Design review of a nanobody against a YkgJ family protein

The target is a bacterial YkgJ family cysteine cluster protein: MDERLKDIVENLDSMKIGLDEPFKFHCMMCGKCCIHREDILLSPRDIYNMSKELGIKPEGLFERYCEVYIGPDSRVPIVRLKPRGSVKRCPLLKNRKCMVHKAKPTVCAMFPLGRCIVAVNPEEGLKDISKGQFQYIFNNPGCGDASETHTAREYLESFGIPVEDNFFLKWQQAVLDMGNFFRKIEKTVSNETMELIWRAAFIGLYLHYETEKDFMPQFDSNVKNFFDMLHSVFPEGGDKTVT

The starting binder is a 126-residue nanobody: QVQLVESGGGLVQPGGSLRLSCAASGSIFSYSSTGWYRQAPGKQRELVAHIGSNGKTKYADSVKGRFTISRDNAKNTVYLQMNSLKPEDTAVYYCNEIEGYISDLSINGYAVIESWGQGTQVTVSS

Modelled complex:
């Protein structure tokens, strides 16, 4: 159970922040964000960027610093930085410094801001993630001080993070689609088959990148290839009834 | 994905009662919360009542003791029982649902879908 997701779901209205609404935060370089961290999740872009920064392949980054599990609710592969020791220390903290400082995971770079997708037209809901709008949130950090004033726009731009992040929309769509597909077929396929599908998703969506080439063309291709394979193996069998 | 349909509004005399319904479809209810909001003409939209995924409830001070929010998970429906209605309760009432999707587990990368219904008019005539 993800306590942060539950907190956002319960309290979103009080967490919302406009792009140009001021908030106060200054990182004091205290290292609290690197201790007691069981929740540093990685997107494919994070893995690619960190692999490139460290000069190793995505498979090597994963083997040394990461782990994968199947989300209990989403039923999709989730990759996180592997917590170390009794204090659940970030594995990339070395000599009080982040080994990937220039290529920090997005969640670390954006802290204390968060990002949500909301429907443009409430009556239609959100059927296509690419049609959603970003809603940023601010939740009081347990660290730093209030000596600096920012807006979400200025803060994100200072880290090179687009306010309108096309990758984020595409990744959220892929995760939603994959989860819907997996929950359906998991009811009908053997455990062995489901394990193979989960492994294909993990390798194909998170690891299959060459750091010498641009990320986005590879990501688009990997997502397309994965879903083409799924639809080829399960064309309409899950949606077809004997009736 | 989530579609919300409000019903149960109408015209009522002061002291009367109404029961609003918010039926959700196309959602996974395991990580959702529902709020009722209202907006009177010329005023800001305000929270009236909220029920969390764990069943905990919250109420605006102006409605405590008169309104009750509840959930029927079998029907994917949230209710607002409004008793002892006053002219000040006249407004369009909207339901709001927040549903969490798994993508990132930190507040910086969560995919959360917020949905609103079309609204239902409640009029308490003096």
């Amino acid at each position: 159970m993800d306590e942060r997701l539950k907190d956002i779901v319960e309290n979103l209205d009080s967490m919302k922040i406009g792009l140009d609404e001021p908030f106060k935060f200054h990182c004091m370089m205290c290292g609290k964000c690197c201790i007691h961290r069981e929740d540093i999740l990685l997107s494919p872009r994070d893995i690619y960027n960190m692999s490139k920064e460290l000069g190793i392949k995505p498979e090597g980054l994963f083997e040394r610093y990461c782990e994968v599990y199947i989300g209990p609710d989403s039923r999709v592969p989730i990759v996180r930085l592997k917590p170390r020791g009794s204090v659940k220390r970030c594995p990339l903290l070395k000599n009080r410094k982040c080994m990937v400082h220039k290529a920090k995971p997005t969640v670390c770079a954006m802290f204390p801001l968060g990002r949500c997708i909301v429907a443009v037209n409430p009556e239609e809901g959100l059927k296509d993630i690419s049609k959603g709008q970003f809603q940023y949130i601010f939740n009081n950090p347990g660290c730093g001080d209030a000596s600096e004033t920012h807006t979400a726009r200025e803060y994100l731009e200072s880290f090179g993070i687009p306010v309108e992040d096309n990758f984020f929309l595409k990744w959220q769509q892929a995760v939603l689609d994959m989860g819907n597909f997996f929950r359906k077929i998991e009811k009908t396929v053997s455990n062995e088959t489901m394990e193979l599908i989960w492994r294909a998703a993990f390798i194909g969506l998170y690891l299959h990148y060459e750091t010498e080439k641009d990320f986005m063309p590879q990501f688009d291709s990997n997502v397309k290839n994965f879903f083409d394979m799924l639809h080829s193996v399960f064309p309409e069998g899950g949606d077809k009834t004997v009736t | 994905q989530v579609q919300l349909v409000e019903s149960g509004g109408g015209l009522v005399q002061p002291g009367g009662s109404l029961r609003l319904s918010c039926a959700a479809s196309g959602s996974i209810f395991s990580y959702s919360s529902t709020g009722w909001y209202r907006q009177a003409p010329g005023k800001q939209r305000e929270l009236v009542a909220h029920i969390g995924s764990n069943g905990k409830t919250k109420y605006a001070d102006s409605v405590k003791g008169r309104f009750t929010i509840s959930r029927d998970n079998a029907k994917n429906t949230v209710y607002l029982q409004m008793n002892s209605l006053k002219p000040e309760d006249t407004a369009v009432y909207y339901c709001n649902e927040i549903e969490g999707y798994i993508s990132d587990l930190s507040i910086n990368g969560y995919a959360v879908i917020e949905s609103w219904g079309q609204g239902t008019q409640v009029t308490v005539s003096s």

The site comprises the target's N-terminal helical stretch, the loop around Asp73, the strand around Cys116 and the helix running from Phe168 to Arg183. All structures and outcomes here are model predictions, untested by experiment. Numbering is sequential along each chain, not by an antibody scheme. Each trial edits the baseline, the best binder so far, which at the outset has no reliable pose on the target.

Trial 1 changes glutamate 114 to glycine in CDR3, with no dependable contacts to start from. The edit is expected to reduce affinity. The pose stays uncertain and offers no explanation.

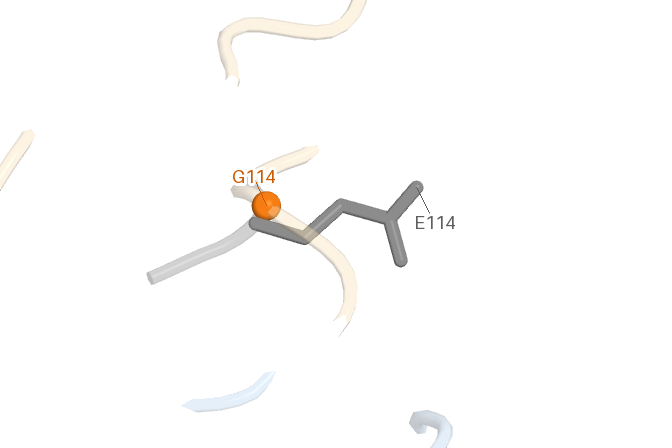
Glutamate 114 to glycine, with the old binder laid onto the new pose; close-ups show old side chains gray, new ones orange and target residues blue, though none is near enough here. Throughout, dashed lines are the polar contacts of just the one model drawn; the text goes by what most predictions agree on, which may be fewer bonds.

Trial 2 changes isoleucine 107 to valine and valine 112 to threonine, at CDR3 positions that also lack assigned partners. The pair scores below the baseline, again without a pose firm enough to interpret.

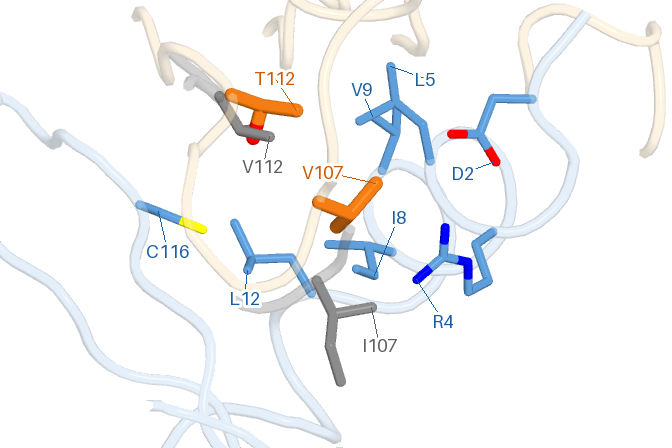
Isoleucine 107 to valine and valine 112 to threonine, with target Leu5, Ile8 and Val9.

Trial 3 changes tyrosine 101 to leucine and isoleucine 102 to tyrosine in the still unplaced CDR3. The result is a predicted gain, and both edits are kept. A pose emerges in which Leu101 rests on target Leu126, while Tyr102 lies against target Asp73, Ser74 and Leu176 and hydrogen-bonds to Arg183. An aromatic ring spanning loop and helix may anchor the binder, though neither edit is tested alone.

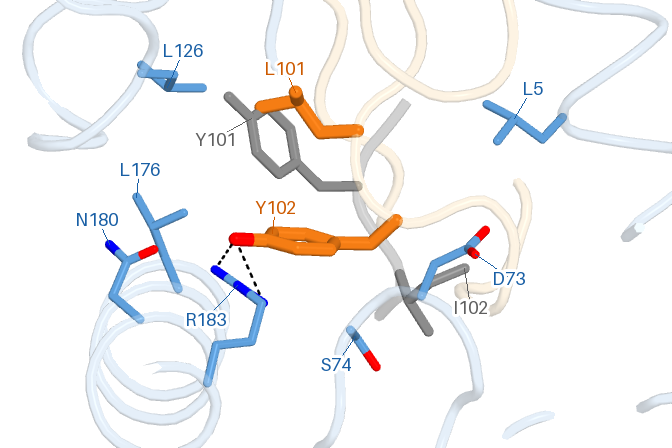
Tyrosine 101 to leucine and isoleucine 102 to tyrosine, with target Asp73, Leu126, Leu176 and Arg183.

Trial 4 changes glycine 109 to glutamine, where CDR3 grazes target Arg115, Phe168 and Gln172. It scores below the baseline. Glutamine reaches target Thr106, Met110 and Phe168 and hydrogen-bonds to Arg115, but binder Glu114 loses a salt bridge to target Lys16. The contacts, mostly gains, do not clearly explain the result.

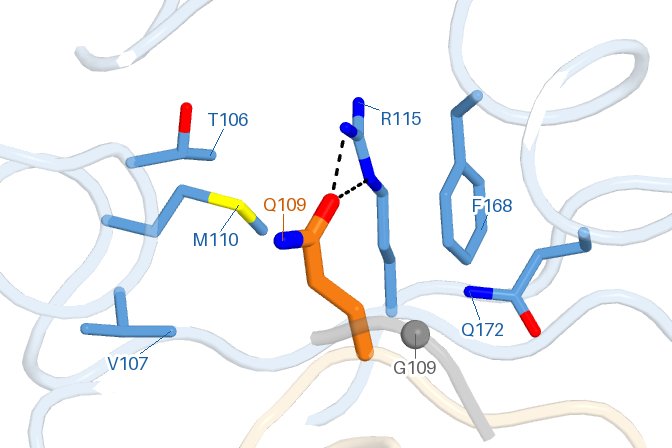
Glycine 109 to glutamine, with target Thr106, Met110, Arg115 and Phe168.

Trial 5 combines glycine 109 to glutamine with serine 103 to arginine, replacing a CDR3 residue that hydrogen-bonds to target Asp73. The outcome is a predicted loss. Arg103 meets target Leu5 and forms a salt bridge with Asp73, and Gln109 repeats its earlier contacts. These look favorable, so the cause is unclear.

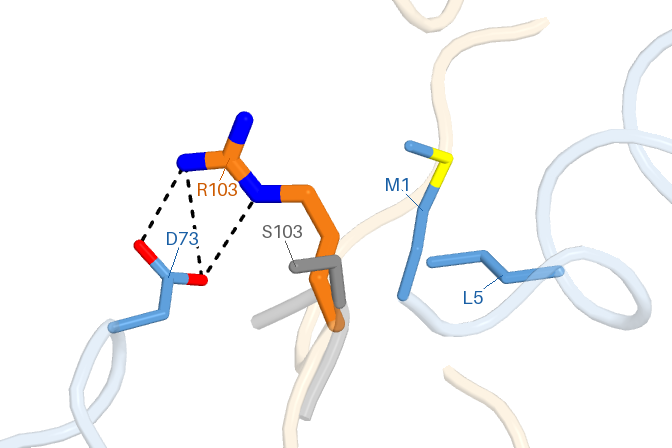
Serine 103 to arginine, with target Met1, Leu5 and Asp73.

Trial 6 changes isoleucine 98 to arginine, at a CDR3 position resting on target Val9 and Leu12. This is expected to enhance affinity and joins the baseline. Arginine retains both contacts and adds a salt bridge to target Asp13, although binder Glu114 loses its bridge to Lys16. Its long stem probably substitutes for isoleucine while its charged tip suits the helix's acidic edge.

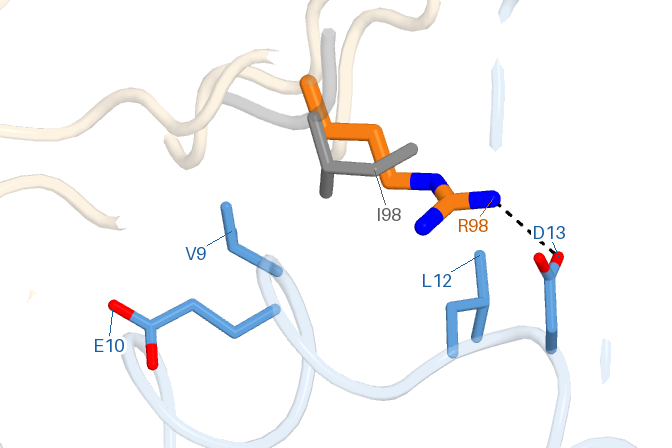
Isoleucine 98 to arginine, with target Val9, Leu12 and Asp13.

Trial 7 changes tyrosine 31 to arginine, arginine 98 to glutamate and asparagine 108 to glutamine. Tyr31 in CDR1 has no steady partner, Arg98 pairs with target Asp13, and Asn108 in CDR3 skims the target around Val107 and Arg115. The predicted loss is large, and the pose becomes unreliable. A negative charge facing Asp13 is a plausible cause, but the other edits may contribute.

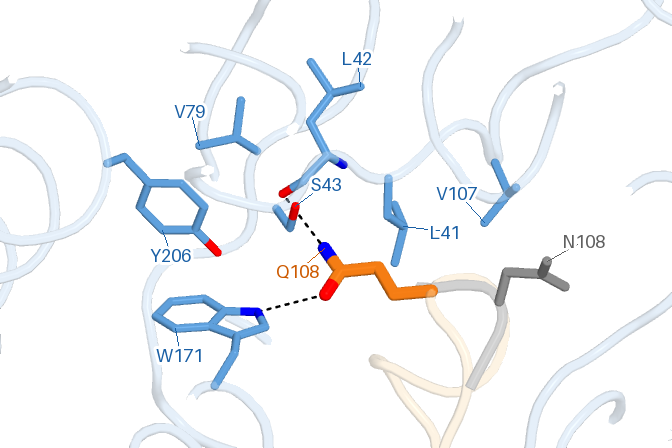
Asparagine 108 to glutamine, with target Leu41, Val107 and Trp171.

Trial 8 changes leucine 105 to phenylalanine and glutamate 114 to glutamine in CDR3. Leu105 sits among target Ser74, Ile78 and Val175, while Glu114 shares backbone hydrogen bonds with target Ala119 and Asn121. The variant scores below the baseline. Phe105 trades Ser74 for target Trp171, and Gln114 meets target Val118 but loses the Asn121 bond. The bulkier ring may shift the loop, as binder Tyr102 also loses a hydrogen bond to target Asn180.

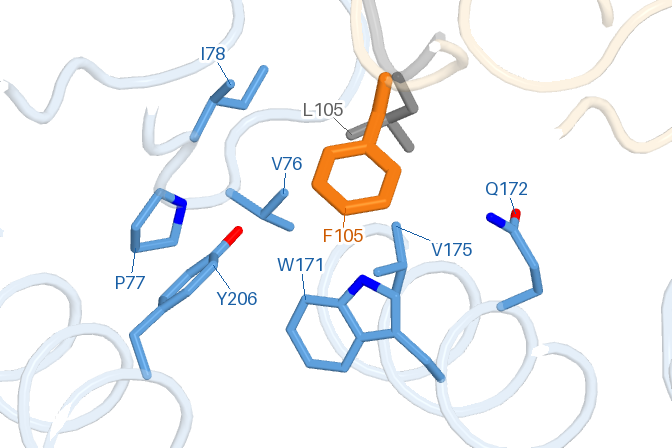
Leucine 105 to phenylalanine, with target Ile78, Trp171 and Val175.

Trial 9 changes glycine 109 to arginine and glutamate 114 to tyrosine. The glycine lies near target Arg115 and Phe168, and the glutamate runs alongside target Ala119 and Asn121. Together the edits are expected to reduce affinity sharply. No trustworthy pose remains, so crowding or repulsion beside Arg115 is only a conjecture.

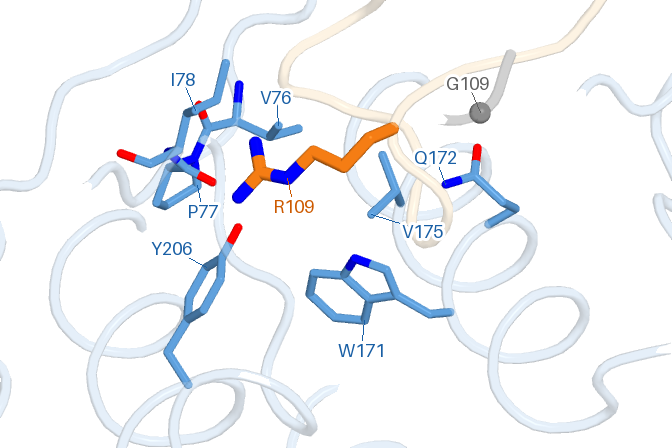
Glycine 109 to arginine, with the variant laid onto the earlier design's pose beside target Ile78, Trp171 and Gln172.

Trial 10 changes serine 33 to tyrosine in CDR1 and tyrosine 102 to arginine. Ser33 touches target Glu10 and hydrogen-bonds to the Val9 backbone, while Tyr102 spans target Asp73, Ser74, Leu176 and Arg183. A predicted loss follows. Tyr33 contacts the same residues without the hydrogen bond. Arg102 packs only against Asp73 and brings its charge close to Arg183, suggesting that a neutral ring fits better there.

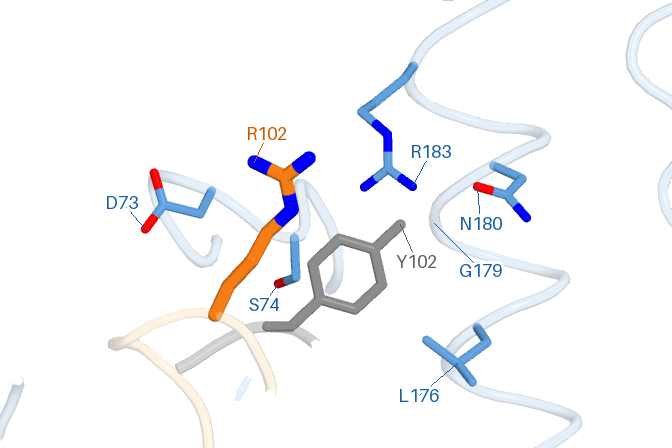
Tyrosine 102 to arginine, with target Asp73, Leu176 and Arg183.

Trial 11 changes glycine 100 to alanine and serine 106 to lysine, where CDR3 brushes target Leu5 and Val9, and Leu41, respectively. The design scores below the baseline, even though Ala100 settles on Leu5 and Lys106 forms a salt bridge with target Asp39. Binder Arg98 now lies near target Lys16, and that repulsion may offset the additions.

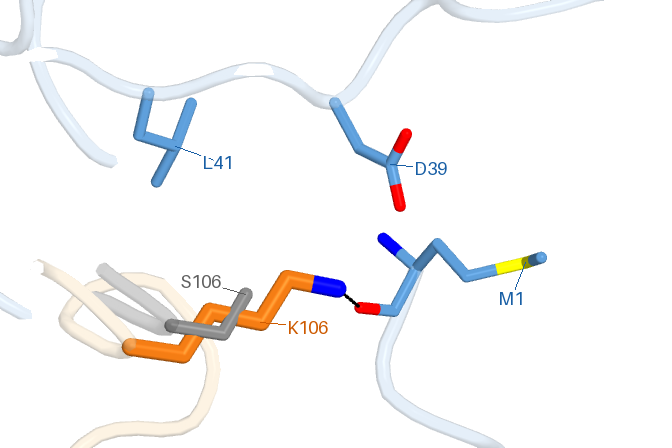
Serine 106 to lysine, with target Met1, Asp39 and Leu41.

Trial 12 changes aspartate 104 to lysine and asparagine 108 to glycine. Asp104 in CDR3 nestles into the target loop from Gly71 to Ser74, hydrogen-bonding to its backbone and the Ser74 side chain; Asn108 makes only glancing contact near target Val107. The pair is expected to reduce affinity. Lys104 keeps just target Ile78, and binder Tyr102 and Ser103 lose hydrogen bonds too. The aspartate's fit to the loop probably outweighs its repulsion from target Asp73, although the glycine may share the blame.

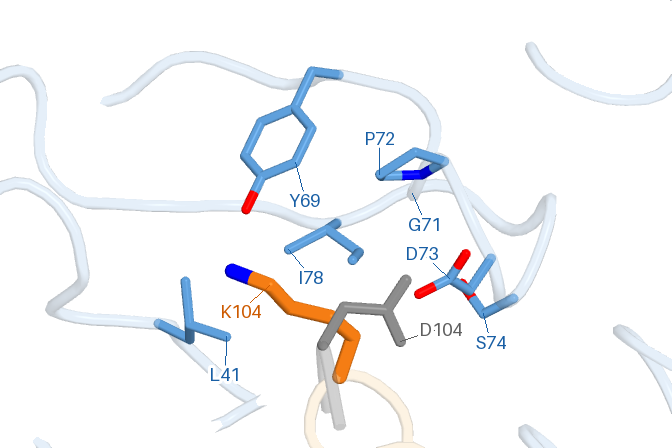
Aspartate 104 to lysine, with target Gly71, Pro72, Asp73, Ser74 and Ile78.

Trial 13 changes serine 53 to proline, lysine 58 to glutamate and leucine 101 to glycine. In CDR2, the Ser53 backbone hydrogen-bonds to target Glu10 and Lys58 to target Asn11, while Leu101 in CDR3 touches target Leu126. This brings a predicted loss. Proline still meets Glu10 but has no amide hydrogen to donate, Glu58 finds no stable partner, and Gly101 only grazes target Leu5. Any of these could be responsible.

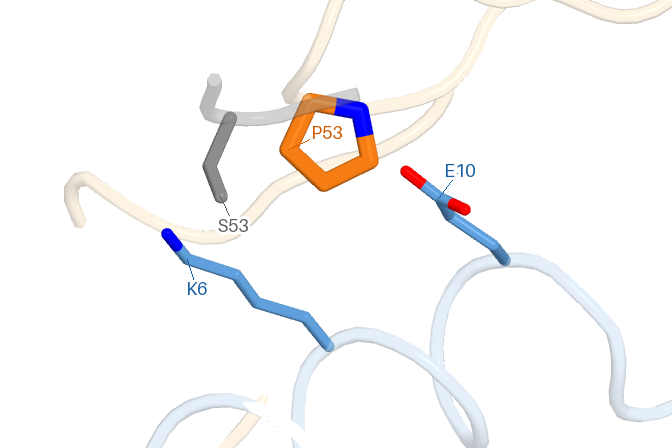
Serine 53 to proline, with target Lys6 and Glu10.

Trial 14 changes glycine 109 to glutamine and tyrosine 110 to phenylalanine. Gly109 lightly touches target Arg115 and Phe168. Tyr110 lies on target Arg4, Leu5, Ile8 and Cys116, pairing its backbone with Arg115 and Ile117. The variant scores above the baseline and replaces it. Phe110 keeps the pairing, leaves Arg4 and gains target Val9 and Ile137, while Gln109 again hydrogen-bonds to Arg115. Losing the hydroxyl may seat the ring better in this nonpolar patch. The glutamine scores lower alone on an earlier baseline, so its own value here is uncertain.

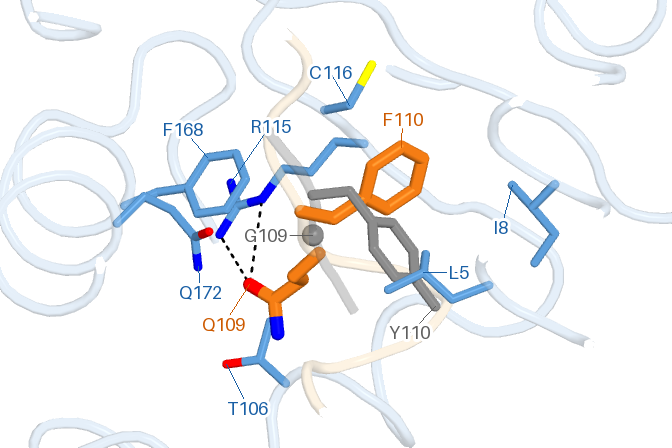
Glycine 109 to glutamine and tyrosine 110 to phenylalanine, with target Leu5, Ile8, Arg115 and Phe168.

Trial 15 changes glycine 52 to threonine, serine 103 to arginine and glutamate 114 to leucine. Gly52 in CDR2 scarcely reaches target Glu10, Ser103 hydrogen-bonds to target Asp73, and Glu114 leans on target Val118. The set gives a predicted gain and is carried forward. Thr52 packs against Glu10, Arg103 forms salt bridges with target Glu3 and Asp73, and Leu114 retains Val118 and the backbone pairing. Charge matching and a nonpolar neighbor for Val118 may both help, but arginine 103 also appears in the loss of trial 5, and no edit can take sole credit.

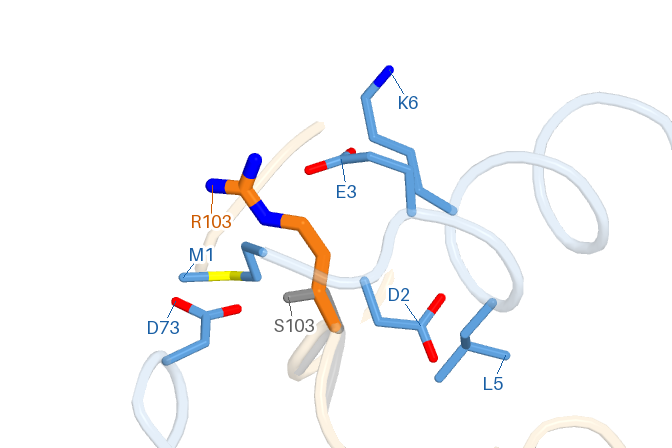
Serine 103 to arginine, with target Met1, Glu3, Lys6 and Asp73.

Trial 16 changes isoleucine 107 to proline and alanine 111 to isoleucine in CDR3. Ile107 covers target Arg4, Leu5 and Ile8, while Ala111 sits loosely by target Cys116, Ile117, Ile129 and Gln172. The edits are expected to reduce affinity. Ile111 packs against target Ile129, Gln172 and Leu176, but Pro107 holds only Arg4, and binder Phe29 and Tyr31 lose contacts. Uncovering the helix's nonpolar face may cost more than the new packing returns.

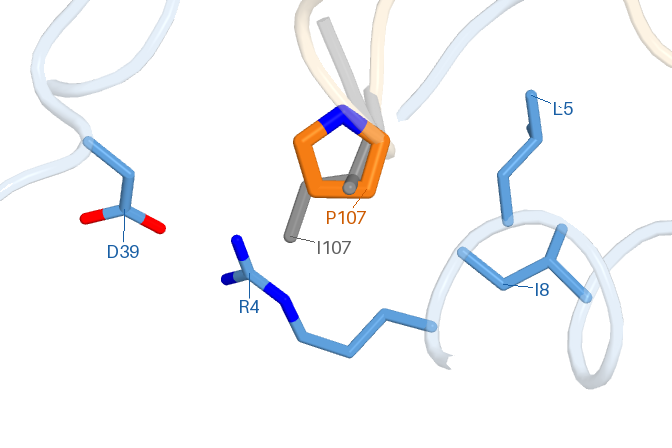
Isoleucine 107 to proline, with target Arg4, Leu5 and Ile8.

The best design overall comes from trial 15: QVQLVESGGGLVQPGGSLRLSCAASGSIFSYSSTGWYRQAPGKQRELVAHITSNGKTKYADSVKGRFTISRDNAKNTVYLQMNSLKPEDTAVYYCNEREGLYRDLSINQFAVILSWGQGTQVTVSS

It carries Thr52, Arg98, Leu101, Tyr102, Arg103, Gln109, Phe110 and Leu114. It scores far above the start, with moderate confidence in the predicted interface.

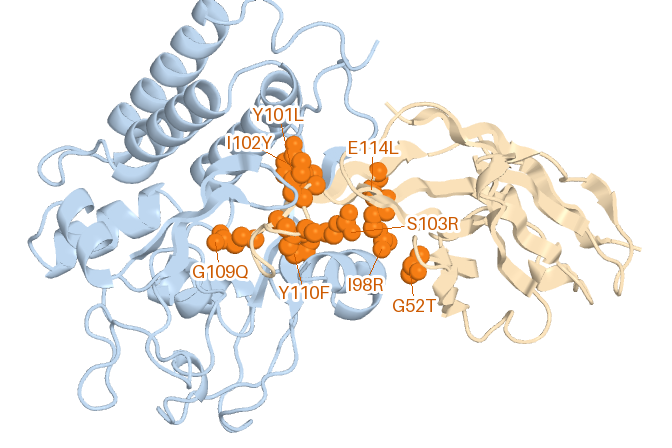
The final complex, with the target pale blue, the binder pale orange and side chains that differ from the start as orange spheres.

For this target, the predictions favor an interface carried mainly by CDR3. Binder positions 108, 110, 112 and 114 pair their backbones with the target from Arg115 to Asn121, while nonpolar Ile107 and Phe110 cover the N-terminal helix. The favored side chains elsewhere in CDR3 are arginine at 98 facing target Asp13, a neutral aromatic at 102 and aspartate at 104 for the loop around target Asp73, with CDR2 supplying hydrogen bonds to target Glu10 and Asn11. Arg98 is the only gain isolated by a single edit; binder Arg103 and Gln109 are favored only in particular combinations. On evidence from combined edits, the predictions argue against an acid at binder position 98, positive charge at 102, 104 or 109, a larger ring-bearing side chain at 105, and proline at 53 or 107.